Nanobody design against the bacterial ribonuclease VapC

Target sequence: MQSVLVDTSVWIDYFGGGARSAALETLIDDNLIVTNELILAELLPYLKIRRQLTVISLLETVRRLPLLIDWQDIIAMQIRCLRSGANGVGIPDLVIAQNALSGAGAIYSLDKHFQLIKRVCPRLVLFA

Starting nanobody, numbered sequentially along the chain: EVQLVESGGGLVQAGGSLRLSCVASGIDVEDAFLAWYRQPPGNERDWVATIFLEYIGYADSVKGRFTVSRDNAKNTLYLQMNSLEPEDTATYYCWDVGSQIWGQGTLVTVSS

Computed backbone of the complex, before any changes:
Amino acid sequence: MQSVLVDTSVWIDYFGGGARSAALETLIDDNLIVTNELILAELLPYLKIRRQLTVISLLETVRRLPLLIDWQDIIAMQIRCLRSGANGVGIPDLVIAQNALSGAGAIYSLDKHFQLIKRVCPRLVLFA
Amino acid sequence: EVQLVESGGGLVQAGGSLRLSCVASGIDVEDAFLAWYRQPPGNERDWVATIFLEYIGYADSVKGRFTVSRDNAKNTLYLQMNSLEPEDTATYYCWDVGSQIWGQGTLVTVSS
Repeated sequence: MQSVLVDTSVWIDYFGGGARSAALETLIDDNLIVTNELILAELLPYLKIRRQLTVISLLETVRRLPLLIDWQDIIAMQIRCLRSGANGVGIPDLVIAQNALSGAGAIYSLDKHFQLIKRVCPRLVLFA
Repeated sequence: EVQLVESGGGLVQAGGSLRLSCVASGIDVEDAFLAWYRQPPGNERDWVATIFLEYIGYADSVKGRFTVSRDNAKNTLYLQMNSLEPEDTATYYCWDVGSQIWGQGTLVTVSS
């Protein structure tokens, strides 16, 4: 089974008890989820300050994809986004998309920017 | 110690609007991980919305009608509820995910 890179937005919804992350529990139970250092850098500081130990322990068990960045490809992707009118896609979104393309089967995100990225990068697979 | 106090509930006719407030102490709403929940009479608490940093998420049943916002100067979280329906009748709670503290709730009743 292909792994699923779970981005920050899904984790936030999950910890807040939201309905938009409902598939996450099944993916965790099936050992299909991965993360990377960028996503962890967005989540862990707040959790550690607030001593959310159970949540931190869960995140620490998630397998990490190596975050190897091809910056020329990131620049090319942003040029394609801008030319297609997909304004507002940030560099972190492109890094996450590149990481998913190289090391995961799909990305699970609640951020609509990944739909925009997929239009200029059709190989990107969006979970659900 | 974290405290959350909801207010602004009341009786409103269907189609009307209300704004709920959640005044926080012991945390700063600017960077807090907060959610709105509601408990319809005789039912479980249901998720309504979450706000953390730039993320704001809504339950499908309220999307487009409810809006979450902050006033950092007053350390207050708001829930603007428009186009209210009788199904929105519930006690509304704010919840601090970080501390696991709930407010006492504020009752909203929507009459037809």

All structures and binding outcomes here were computed, and no affinity measurement supports them.

Step 1. F33L changed a CDR1 residue that lay against the target's I12, F15 and G16 and made a backbone hydrogen bond to its Y46. The substitution was predicted to be neutral for affinity, so the starting sequence remained the working design. Leucine kept I12, F15 and the bond, and touched Y46 instead of G16, while the binder's Y55 lost target D13 and L110. A smaller hydrophobic side chain apparently sufficed here.

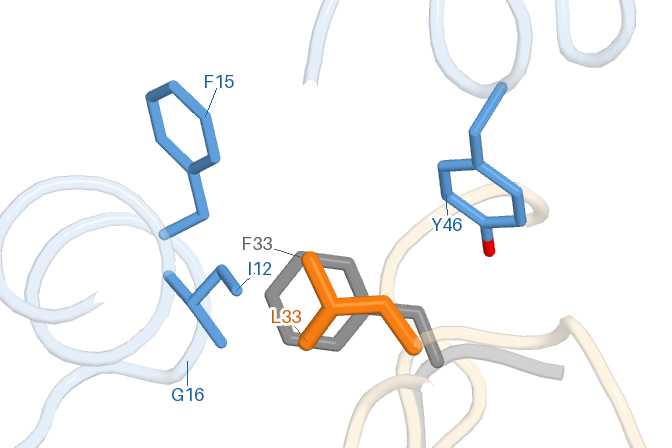
F33L beside target I12, F15, G16 and Y46, with the old side chain gray, the new one orange and target residues blue. Throughout, dashed lines are the polar contacts of just the one model drawn; some don't hold up in repeat predictions, and the text doesn't count them.

Step 2. A32G removed a CDR1 methyl group at a position that only grazed target Y46 and R50. The modelled grip was about as tight as the working design's, and the change was not kept. Glycine made a backbone hydrogen bond to Y46, while the binder's F33 lost target G16. The methyl group probably contributed little.

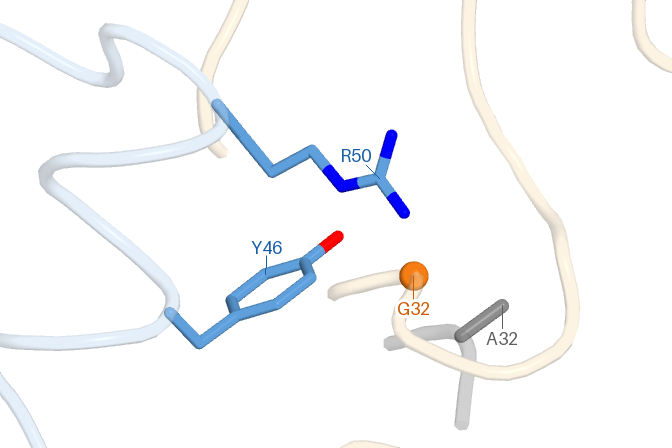
A32G with target Y46 and R50.

Step 3. A32F/F33W enlarged both CDR1 residues, A32 at the fringe of target Y46 and R50, and F33 against I12, F15 and G16. This left a far weaker predicted binder and was discarded. No reliable binding arrangement emerged. Crowding against the target helices was a plausible cause, though neither substitution was tried alone.

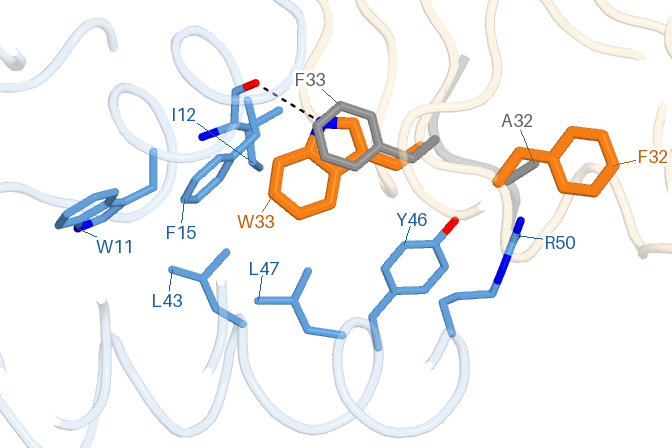
A32F/F33W among target I12, F15, L43, Y46, L47 and R50.

Step 4. L53G/G57I altered CDR2, where L53 had no consistent target contact and G57 only brushed target R20. The pair pushed predicted binding upward and became the working design. G53 made no lasting contact, but I57 settled against target I12, D13 and L110. The binder's Y55 gave up D13 and L110 for T8 and a hydrogen bond to E42, its Y58 gained a backbone hydrogen bond to R20, and its F33 lost G16. Isoleucine may have covered surface that glycine left open, although the two substitutions were not separated.

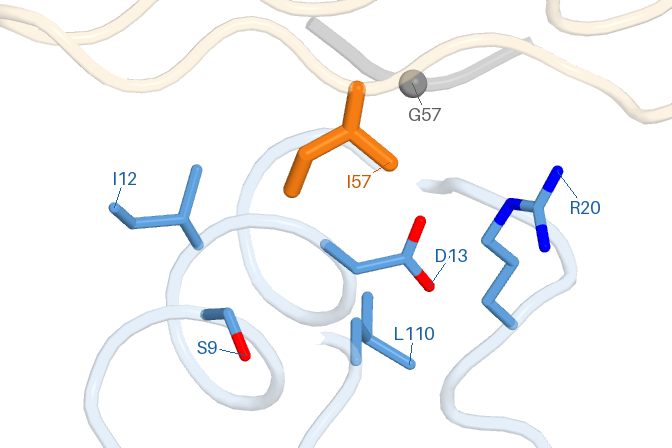
G57I with target S9, I12, D13, R20 and L110.

Step 5. A32G/E54S/G98Y/Q100K spanned all three CDRs. A32 skimmed target Y46, G98 made a backbone hydrogen bond to target Q52, and E54 and Q100 had no regular contacts. Together the substitutions enhanced predicted affinity and were carried forward. Of the new residues, only Y98 engaged the target, resting on R50 and Q52. The binder's W47 gained target R20 and its V97 gained G16, while its D96 lost a salt bridge to R50. An aromatic ring can lie well along arginine and glutamine side chains, but this step alone could not assign the credit.

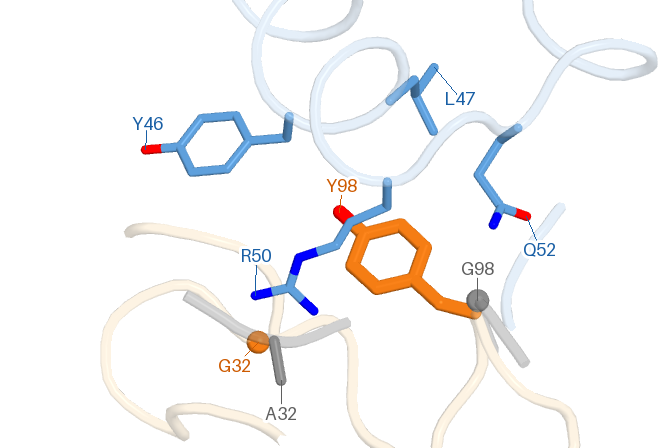
G98Y and A32G near target Y46, L47, R50 and Q52.

Step 6. F33L/F52L/Y55L/Y98G removed aromatic rings across the binder's interface. F33 had touched target I12 and F15, and F52 had touched I12, L43 and Y46. Y55 had covered T8, S9 and I12 while bonding to E42, and Y98 had covered R50 and Q52. The variant was expected to grip far more loosely than the working design and was dropped. It could not be placed confidently on the target, presumably because so much contact surface went at once.

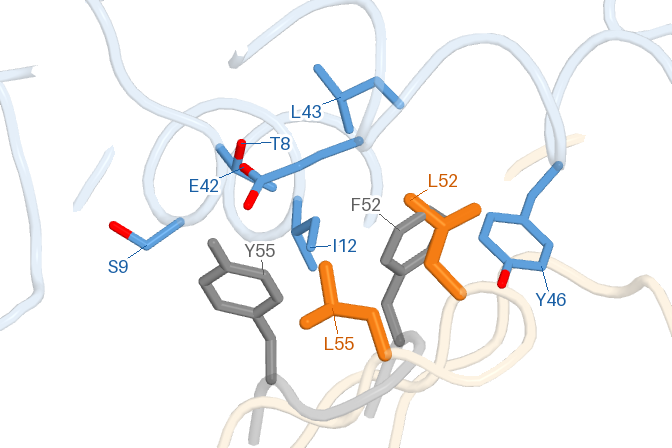
F52L and Y55L with target T8, S9, I12, E42, L43 and Y46.

Step 7. G53N added a small polar side chain at a CDR2 position just within reach of target Y46. It left a stronger predicted binder, which became the working design. Asparagine also only grazed Y46, and the binder's D31 lost its contact with that residue, so the contacts did not explain the gain.

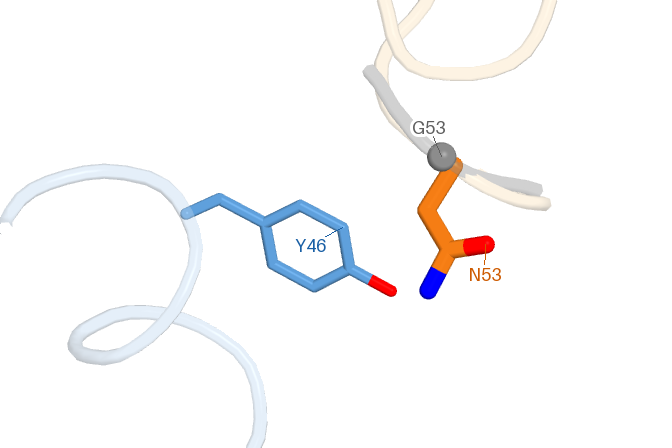
G53N next to target Y46.

Step 8. F52W/N53R/Y58W/Y98F involved F52, on target I12, L43 and Y46, and N53, at the edge of Y46. Y58 had a backbone hydrogen bond to target R20, and Y98 lay on R50 and Q52 with a backbone bond to the latter. Predicted binding went essentially nowhere, and the set was not adopted. W52 and W58 preserved the old contacts, R53 met Y46 and hydrogen-bonded to the backbone of target E42, and the binder's I57 gained R20. F98 kept R50 and Q52 and added target L47, but lost the backbone bond. Related aromatics seemed tolerable, unless gains and losses had cancelled.

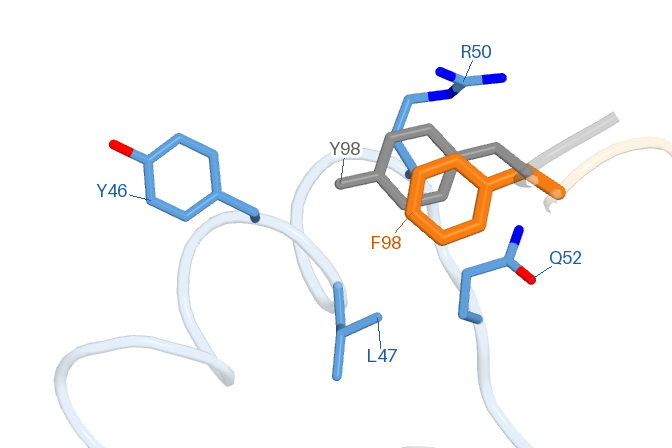
Y98F with target Y46, L47, R50 and Q52.

Step 9. Y55N replaced the CDR2 tyrosine that lay across target T8, S9 and I12 and hydrogen-bonded to E42. The substitution sharply reduced predicted affinity and was rejected. Asparagine retained only I12. Although capable of hydrogen bonding, it was probably too short to reach the glutamate or cover the surface under the ring.

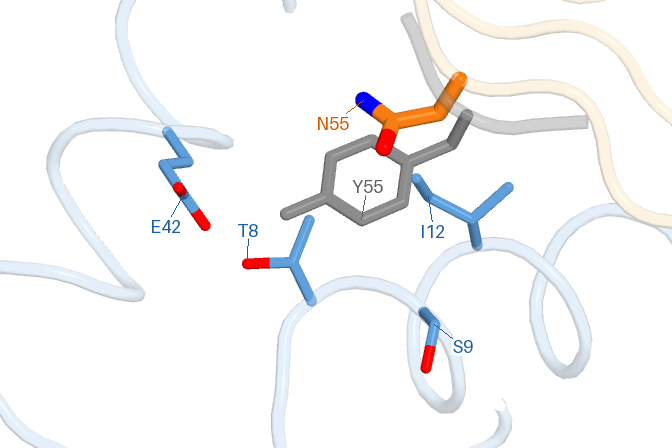
Y55N with target T8, S9, I12 and E42.

Step 10. I57M/Y98W changed I57, seated on target S9, I12, D13 and L110, and Y98, on target R50 and Q52. The computed grip was far looser than the working design's, and neither change was kept. M57 held only S9 and I12, and W98 traded R50 and the backbone bond to Q52 for target L47. The binder's Y37 lost its hydrogen bonds to the backbone of target G16 and G17, and its W47 lost G17. New contacts from binder F52 to target L47 and binder D60 to target K112, the latter a salt bridge, did not compensate. Either new shape may have shifted the binder off the glycine turn.

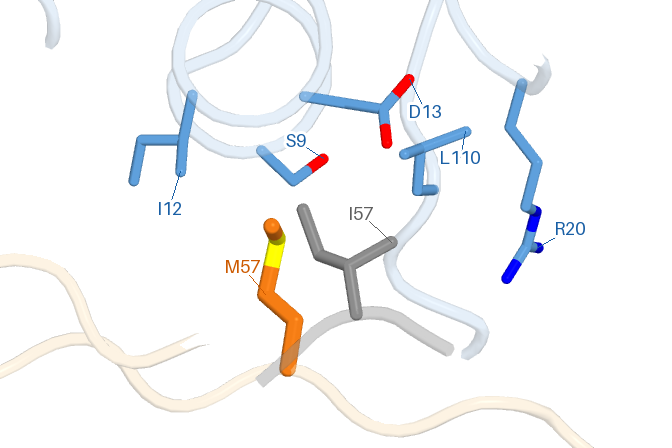
I57M with target S9, I12, D13, R20 and L110.

Step 11. F33L/Y55R/I57G/Y98G replaced the binder residues covering target I12 and F15 (F33), T8, S9, I12 and E42 (Y55), S9, I12, D13 and L110 (I57), and R50 and Q52 (Y98). This left a much weaker predicted binder and was set aside. The model found no dependable placement. Arginine could in principle pair with E42, but the combined loss of packing probably outweighed any such benefit.

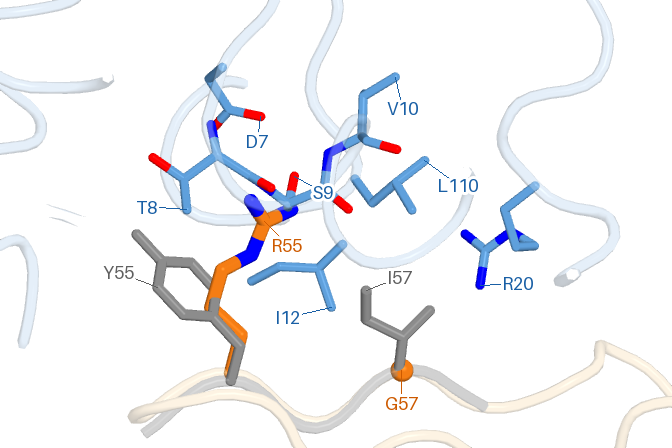
Y55R and I57G laid onto the working design's pose, near target T8, S9, I12, R20 and L110.

Step 12. Y98G took away the CDR3 side chain resting on target R50 and Q52, at a position also bonded through the backbone to Q52. It pushed predicted binding downward, so tyrosine stayed. Glycine kept the bond but lost the packing. This isolated reversal suggested that the ring itself mattered and had contributed in step 5.

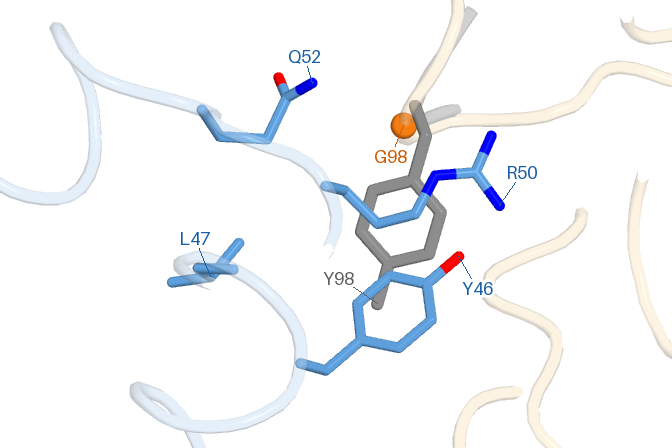
Y98G with target Y46, L47, R50 and Q52.

Step 13. I57G/Y98G restored both starting glycines, removing the side chains on target S9, I12, D13 and L110 and on target R50 and Q52. The substitutions greatly reduced predicted affinity and were not retained. No convincing complex was modelled. Since Y98G alone had cost less, I57 appeared to be an important support, at least with the tyrosine absent.

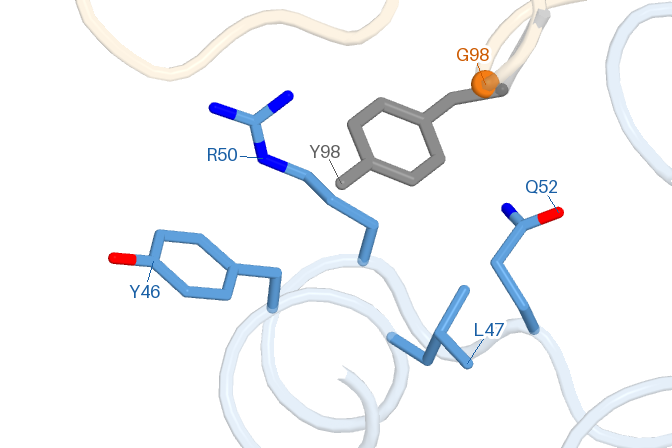
Y98G laid onto the working design's pose, beside target Y46, L47, R50 and Q52.

Step 14. N53A/Y98G changed N53, which lightly touched target Y46, and Y98, which covered target R50 and Q52. The variant was predicted to hold the target more loosely than the working design and was passed over. A53 packed against Y46, and G98 kept only the backbone bond to Q52. The binder's F33 gained target L47, and its W47 lost R20. The result resembled Y98G alone, suggesting that the missing ring was the main cost.

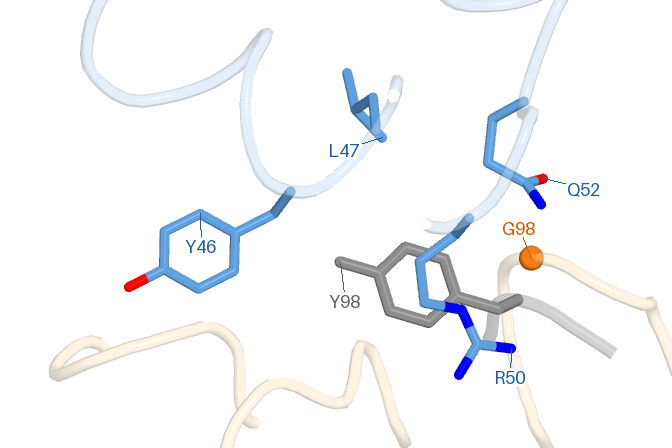
Y98G with target Y46, L47, R50 and Q52.

Step 15. V97T/Y98S put small hydroxyl-bearing residues in CDR3, where V97 had touched target F15 and G16 and Y98 had touched R50 and Q52. This left a far weaker predicted binder and was not carried forward. Its position on the target was uncertain. Threonine resembles valine in shape, so polarity beside F15 may have compounded the loss of the ring, but the effects were not separated.

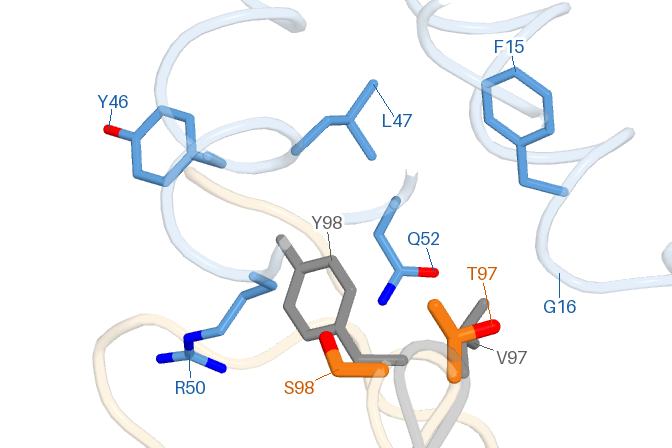
V97T/Y98S laid onto the working design's pose, near target F15, G16, Y46, R50 and Q52.

Step 16. F33V/Y98Q replaced the rings lying on target I12 and F15 and on target R50 and Q52. The pair pushed predicted binding steeply downward and was discarded. No trustworthy binding mode appeared. Valine may have been too short where leucine had sufficed, and glutamine may have been a poor stand-in for a ring. Neither was tested singly.

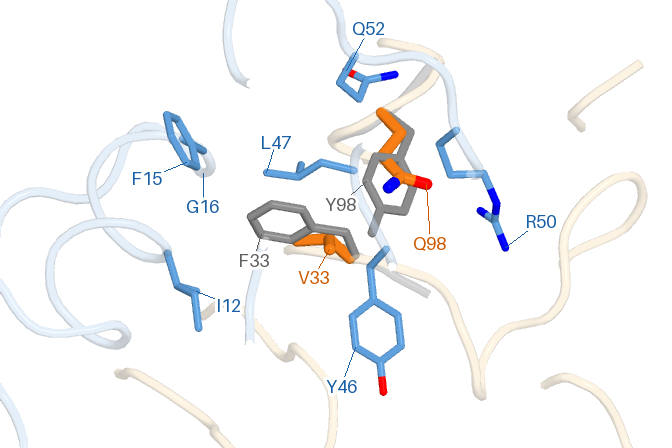
F33V/Y98Q laid onto the working design's pose, near target I12, F15, Y46, R50 and Q52.

The best design overall came from step 7 and carried A32G/L53N/E54S/G57I/G98Y/Q100K. It had a confidently modelled interface and far stronger predicted binding than the starting nanobody.

Final sequence: EVQLVESGGGLVQAGGSLRLSCVASGIDVEDGFLAWYRQPPGNERDWVATIFNSYIIYADSVKGRFTVSRDNAKNTLYLQMNSLEPEDTATYYCWDVYSKIWGQGTLVTVSS

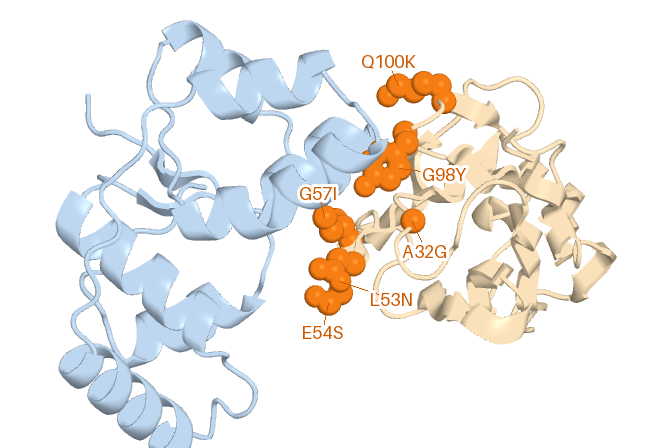
The whole final complex, with the target pale blue, the binder pale orange and side chains that differ from the start as orange spheres.

The predictions favored a binder that surrounded the target's I12 with hydrophobic side chains, supplied by F33, F52, Y55 and I57. The clearest preferences were tyrosine at binder position 55, long enough to bond to target E42, and an aromatic ring at 98, lying on target R50 and Q52. Isoleucine at 57, reaching target D13 and L110, was also supported. Leucine was tolerated at 33 in the starting design, as were tryptophan at 52 and phenylalanine at 98 within a combination. Asparagine was favored over glycine at 53 for no visible reason.

The target's stretch from F15 to R20 was held by the binder's Y37, W47, W95 and V97, along with a backbone hydrogen bond from Y58 and a salt bridge from D60 to R20. Of these, only 58 and 97 were varied, and never alone. The predictions argued against shortening Y55 to asparagine, removing the ring at 98, or stripping several interface side chains together. They also disfavored added bulk in the form of A32F/F33W or I57M/Y98W, so this target appeared to want a close fit more than sheer size.